Engineer: The target is a DUF3253 domain-containing protein from Hyphomicrobiales.

Target sequence: MRFDGRCRPKCSMKAAMSTDSRRDAAAPTTLPDDLSTEAALLRLTAACGPGKSISPMDAAQALMTEAEWQRALPVVRRVAVRMAQEGRLLIYRKGKPIDPAELRGVYRIGAPRDE

Starting minibinder sequence: SFRIKRLFRIFLKKLKKAVKNGDDYEEFPEPKAIALLLAIDVAEDMGASEKETLEFLDYVPKNEKEIMKIFRKRNQ

Co-folded model of the target and the binder:
């Protein structure tokens, strides 16, 4: 996680920013939905290229910033497994593709092989 | 809560075993990331709800010192 050591710009709130998502009574943070998670996984694996992989943390940090990104790890896992079962991603352990139904522990995510 | 603390105790047992076995840290690196991924496994195994899982994932980093002791004791 890239944390610049600078929490926030010092600038005061702009007058047009009357709505603050932090004041939302529904939940303290908004979790990514499945569609956003799918889009991030496709974008990141495509950018990384065939034969290479990203970590679930890479995806979580793209979906949520700051100290809350760990909260995206469950949806990343669930969506990655579903997409791998559909043939749209590969899940790797120890550098080798695995059956997504058997995913446990540490893993990486890659683009499917080219035809 | 009692449920989160029980999850954490089960998680610590699994983490100790994974570290002793030398499970694949080859690509990734940070003990905290490994711990979070294993914590998700534990929550799923114990049938935790989504809410409980998120609470557990918030709890794990707050206990970083205990987790890091496990990594420091590994055979490396």
């Amino acid at each position: 996680m890239r944390f610049d050591g600078r929490c926030r710009p010092k600038c005061s709130m702009k007058a047009a920013m009357s709505t603050d998502s932090r004041r939302d009574a529904a939940a303290p943070t908004t979790l990514p939905d499945d569609l956003s998670t799918e889009a991030a996984l496709l974008r990141l694996t495509a950018a990384c290229g065939p034969g290479k992989s990203i970590s679930p943390m890479d995806a979580a940090q793209a979906l949520m910033t700051e100290a809350e990104w760990q909260r995206a790890l469950p949806v990343v896992r669930r969506v990655a497994v579903r997409m791998a079962q559909e043939g749209r991603l590969l899940i790797y352990r120890k550098g080798k593709p695995i059956d997504p139904a058997e995913l446990r522990g540490v893993y990486r995510i890659g683009a499917p092989r080219d035809e | 809560s009692f449920r989160i603390k029980r999850l954490f105790r089960i998680f610590l047992k699994k983490l100790k075993k994974a570290v002793k076995n030398g499970d694949d840290y080859e690509e990734f690196p940070e003990p905290k990331a490994i711990a979070l991924l294993l914590a998700i496994d534990v929550a799923e195994d114990m049938g935790a709800s989504e809410k409980e899982t998120l609470e557990f994932l918030d709890y794990v980093p707050k206990n970083e010192k205990e987790i890091m002791k496990i990594f420091r004791k590994r055979n490396q």

Analyst: All structures and effects here are computed predictions, not measurements.

Engineer: What happens with I34Q, L37W and L38A in the binder?

Analyst: Predicted binding is much weaker. In helix 2, Gln34 loses isoleucine's contact with target Val106, and Ala38 gives up a marginal touch. Trp37 still meets target Pro56, Met57 and Val106, but may be too bulky there. The starting design remains the current lead.

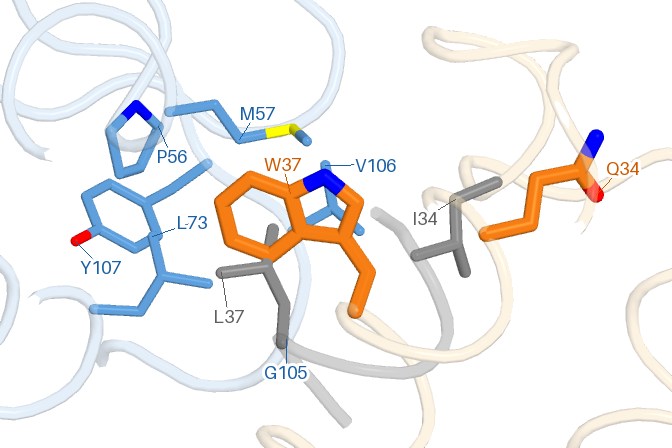
L37W and I34Q near target Pro56, Met57 and Val106, with old side chains gray, new ones orange and target residues blue. The close-ups each come from a single predicted structure, whose polar contacts are dashed; the description keeps to bonds found in a majority of the models.

Engineer: How about E27Y, D41L and D58E?

Analyst: The predicted effect is neutral, so none is kept. Loop residue Tyr27 packs against target Lys94, Gly95 and Arg108 and adds backbone hydrogen bonds. That may offset the salt bridges that Leu41 and Glu58 lose with target Arg77 and Arg71, respectively.

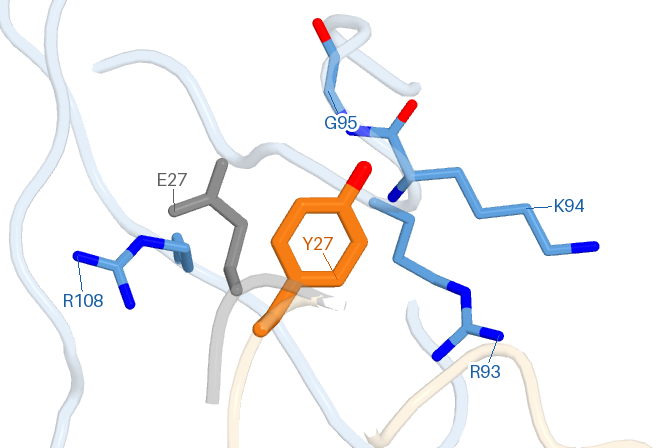
E27Y beside target Lys94, Gly95 and Arg108.

Engineer: And T53I, L54E and M68K?

Analyst: This variant is predicted to bind worse and is dropped. In helix 3, Glu54 keeps target Leu31 but loses Arg71, suggesting that a greasy side chain fits better than an opposite charge. Ile53 still only grazes target Pro74, and binder position 68 stays off the interface.

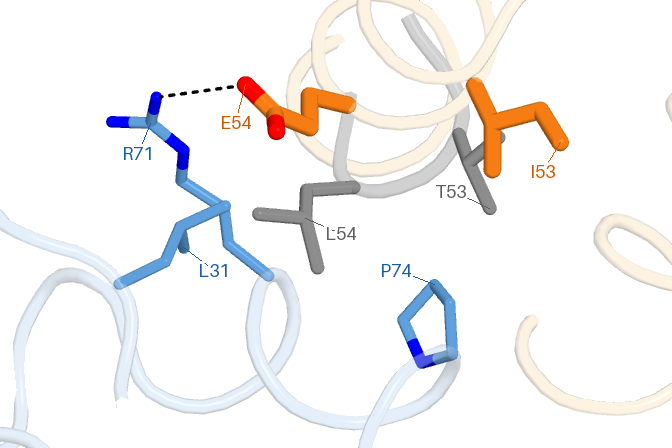
L54E and T53I near target Leu31, Arg71 and Pro74.

Engineer: What do D24Y, L36W and L57H do?

Analyst: The predicted effect is strongly negative. Tyr24 trades a salt bridge with target Arg93 for packing on Gly105 and Val106. Trp36 and His57 keep the leucines' partners, so any cost from their bulk or polarity isn't evident in the contacts.

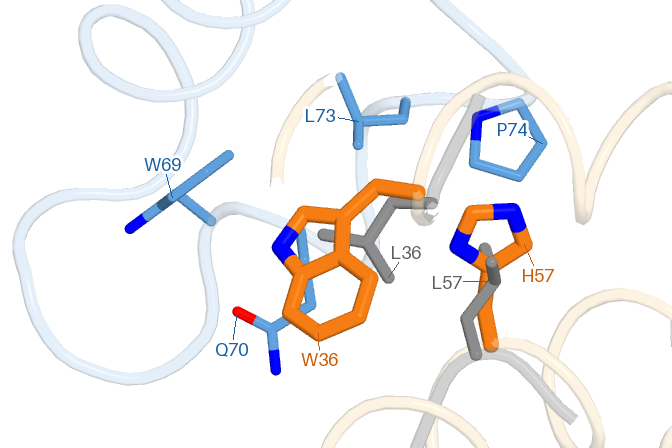
L36W and L57H against target Trp69, Gln70, Leu73 and Pro74.

Engineer: What about L36I, L37I and D45S?

Analyst: Predicted binding is weaker. Ile36, branched close to its backbone, holds target Leu73 but no longer reaches Trp69 or Gln70. Ile37 exchanges target Val106 for Tyr107, and uncharged Ser45 loses the salt bridge to target Arg104.

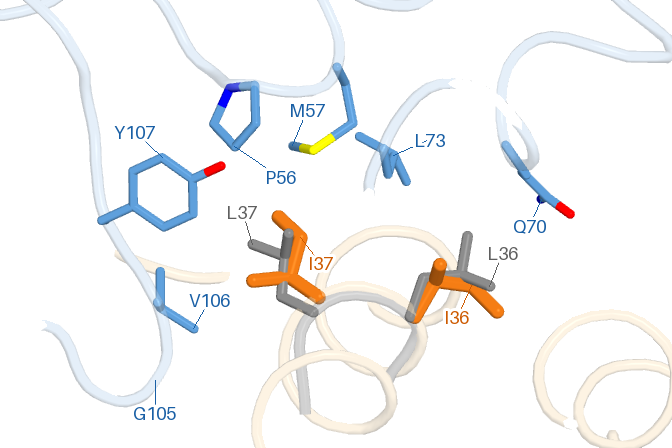
L37I and L36I near target Pro56, Met57, Leu73 and Tyr107.

Engineer: Suppose L36I comes with E27W and D45Q.

Analyst: Predicted binding is about unchanged. Ile36 again holds only target Leu73, and Gln45 just brushes target Arg104. Trp27 spreads over target Arg93, Lys94, Val106 and Arg108, which may compensate. The starting design is still the current lead.

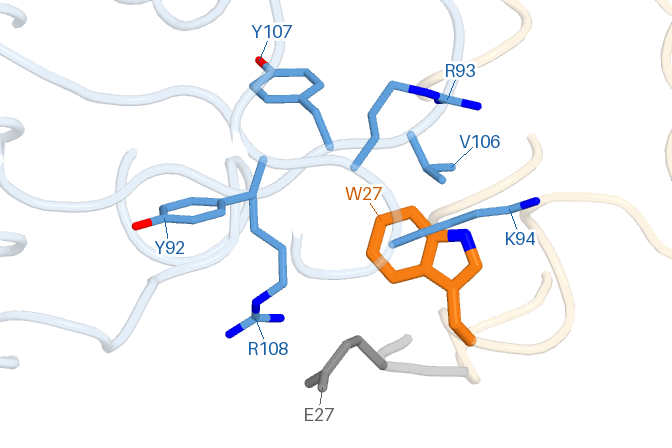
E27W near target Arg93, Lys94, Val106 and Arg108, with the old binder overlaid on the new pose.

Engineer: What comes of P29F, E30P and P61R?

Analyst: Predicted binding is stronger, and this becomes the current lead. Pro29 had no lasting contact, whereas Phe29 reaches from the loop onto target Ser55, Pro56, Met57, Val106 and Arg108. Covering that partly hydrophobic patch plausibly helps, though it isn't tested alone. Pro30 grazes target Met57 and Arg61 rests on target Gln70. Elsewhere, binder Glu50 gains a salt bridge with target Arg78.

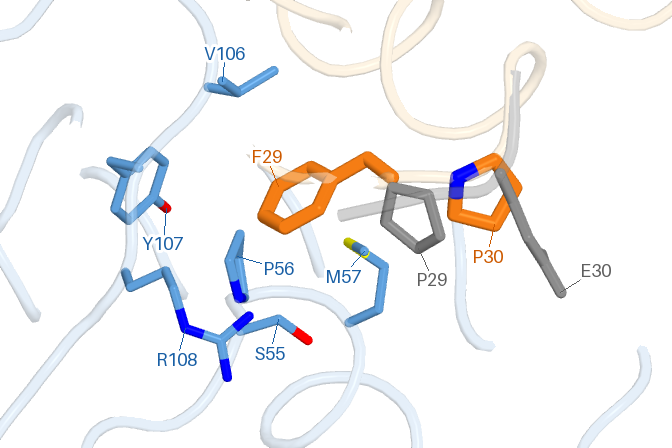
P29F and E30P near target Ser55, Pro56, Met57, Val106 and Arg108.

Engineer: From there, what about D24E, E26F and L37H?

Analyst: The variant is predicted to bind worse. Glu24 loses target Arg93, and Phe26 finds no partner. His37 touches more of the target than leucine did, but the pose shifts and binder Phe29 leaves target Ser55, Pro56 and Met57. A polar ring may suit this patch poorly.

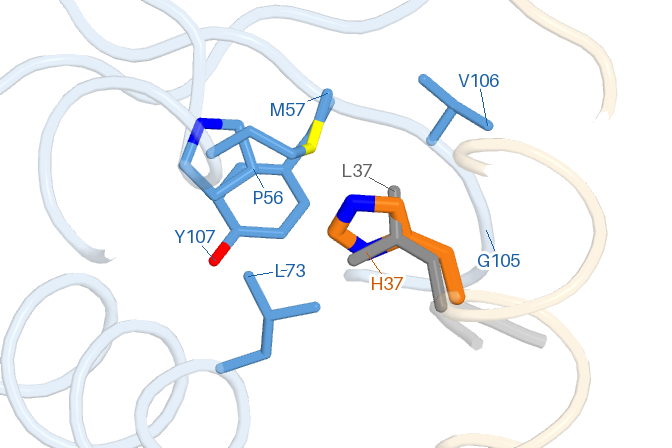
L37H among target Pro56, Met57, Gly105, Val106 and Tyr107.

Engineer: How do Y25M, L36F and L54M fare?

Analyst: The predicted effect is positive, making this the current lead. Phe36 keeps target Gln70 and Leu73 and recovers Trp69, which leucine had lost in the previous lead. Aromatic packing may contribute, but the replacements share the credit. Met54 retains target Leu31 and Arg71 while losing Pro74, and Met25, like tyrosine, makes no stable contact.

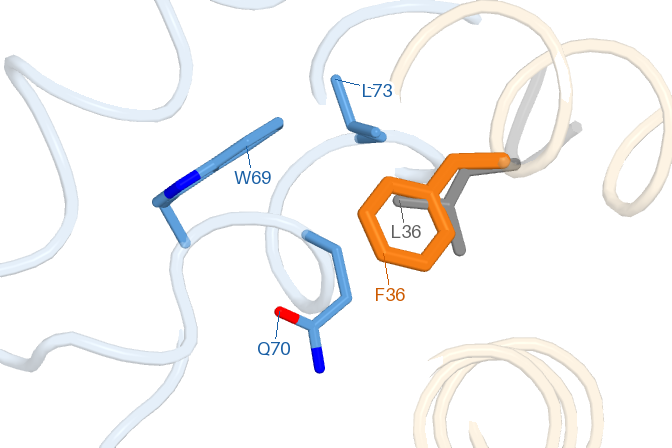
L36F against target Trp69, Gln70 and Leu73.

Engineer: What follows from E27G, F36I and D45F?

Analyst: Predicted binding is weaker. Gly27 has no side chain to lay against target Arg108, Ile36 keeps only target Leu73, and Phe45 forfeits the salt bridge with target Arg104. Any of these losses could contribute.

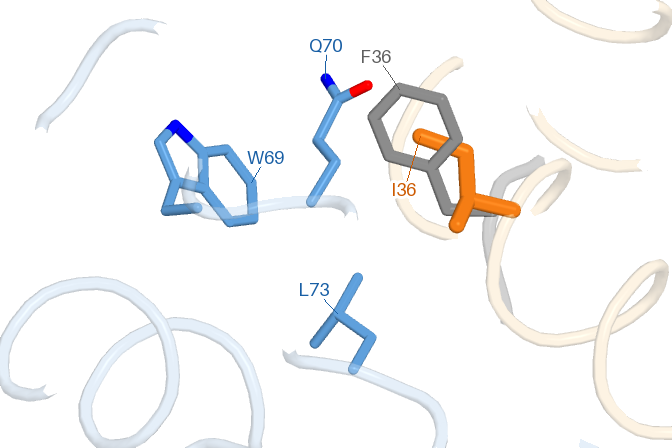
F36I beside target Trp69, Gln70 and Leu73.

Engineer: And D24Y, D41W and D58Y?

Analyst: This variant is predicted to bind far worse. The aspartates paired with target Arg93, Arg77 and Arg71, respectively, and the rings cannot replace those charges. Their hydrogen bonds go too. Tyr24 and Trp41 still pack near target Gly105, while Tyr58 disengages.

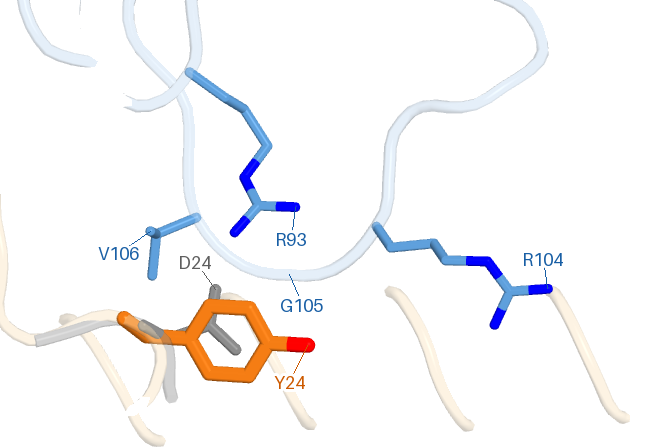
D24Y near target Arg93, Gly105 and Val106.

Engineer: What about D24E, E50P and M54L?

Analyst: Predicted binding holds about level, and the current lead stays. This time Glu24 preserves the salt bridge to target Arg93 and the hydrogen bond to the Val106 backbone. Leu54 matches methionine's contacts. Pro50 loses target Pro74 and Arg78, suggesting that those contacts are dispensable.

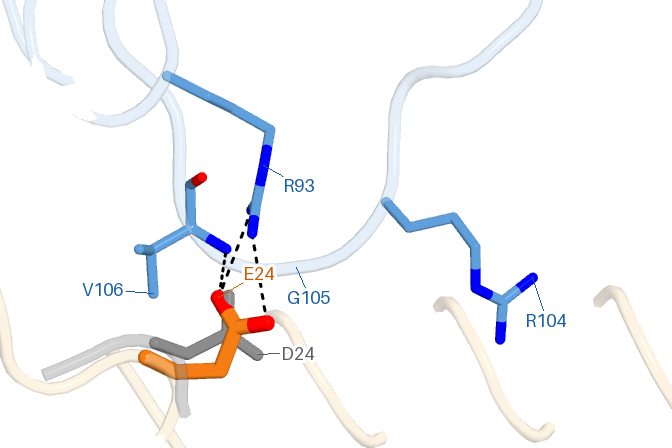
D24E near target Arg93 and Val106.

Engineer: And E26F with E50S and M54L?

Analyst: The predicted effect is negative. Phe26 loses glutamate's packing on target Lys94, and nearby binder Asp24 lets go of target Arg93 and Val106. Ser50 disengages, while Leu54 keeps target Leu31 and Arg71.

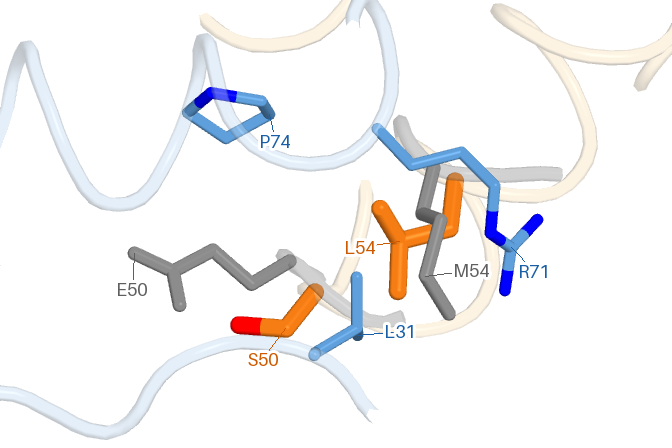
M54L and E50S near target Leu31, Arg71 and Pro74, with the old binder overlaid on the new pose.

Engineer: What if E50S and M54L come with R61A?

Analyst: Predicted binding is essentially the same as the current lead's, which stays. Ser50 only skims target Arg78, Leu54 packs as before, and Ala61 replaces an arginine that was hardly engaged. The comparison points to E26F as the previous variant's likely liability, perhaps by disturbing the binder's loop.

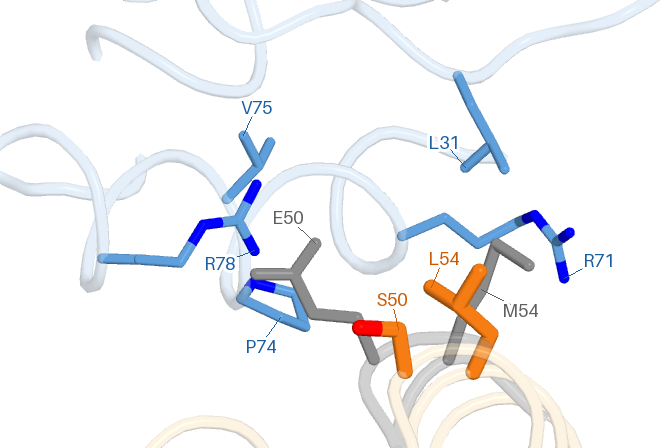
M54L and E50S near target Leu31, Arg71, Pro74 and Arg78.

Engineer: How about F29Y, E44P and E50D?

Analyst: Predicted binding is far weaker. Tyr29 gains a hydrogen bond to the backbone of target Tyr107 but loses Pro56. Pro44 removes a salt bridge with target Arg77 and may distort helix 2, since proline lacks a backbone hydrogen-bond donor. Asp50 loses target Pro74 and Arg78, a loss tolerated earlier.

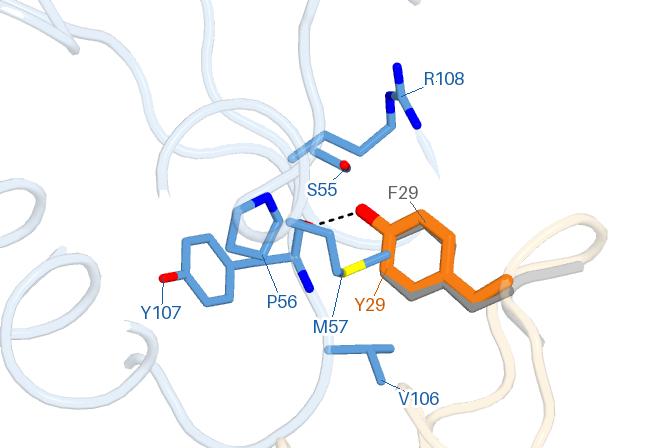
F29Y near target Pro56, Met57, Val106 and Tyr107.

Engineer: What do F36H, L57R and R61Q give?

Analyst: A strongly negative predicted effect. His36 keeps target Gln70 but loses hydrophobic Trp69 and Leu73. Arg57 leaves target Gln70 and Pro74 and brings its charge close to Arg71, where repulsion is likely. Gln61 has no lasting contact.

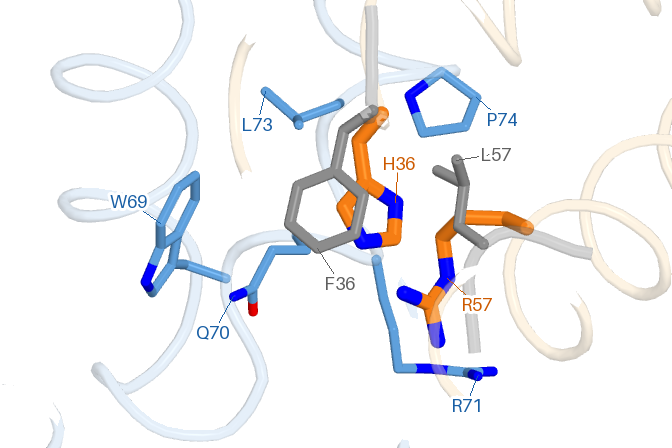
L57R and F36H near target Trp69, Gln70, Arg71, Leu73 and Pro74.

Engineer: Which design is best overall?

Analyst: The one carrying Y25M, P29F, E30P, L36F, L54M and P61R. It is predicted to bind much better than the start, with a confidently modelled interface.

Final sequence: SFRIKRLFRIFLKKLKKAVKNGDDMEEFFPPKAIAFLLAIDVAEDMGASEKETMEFLDYVRKNEKEIMKIFRKRNQ

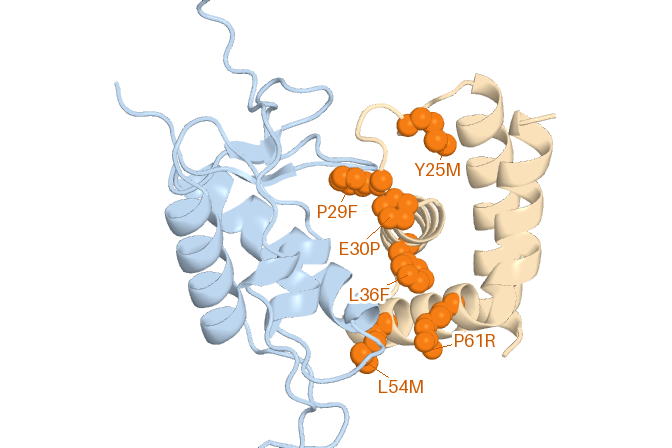
The final complex, with the target pale blue, the binder pale orange and side chains that differ from the start as orange spheres.

Engineer: What does this target want from a binder?

Analyst: The predictions favor hydrophobic packing bordered by acids, though every variant combines replacements, so individual roles are inferred. Binder Phe29, Ile34 and Leu37 cover the target's patch around Pro56, Met57 and Val106. Binder Phe36, Ile40 and Leu57 cover the target helix from Trp69 to Pro74, with methionine or leucine at binder position 54 meeting target Leu31 and Arg71.

Around these, binder Asp24 pairs with target Arg93, Asp41 and Glu44 with Arg77, Asp45 with Arg104, and Asp58 with Arg71. Some of those acids can go without a net predicted cost when binder position 27 is aromatic, and positions 50 and 61 appear tolerant.

In the binder, the predictions argue against polar or charged side chains at 36, 37, 54 and 57, tryptophan at 36 or 37, tyrosine at 24, phenylalanine at 26 and proline at 44.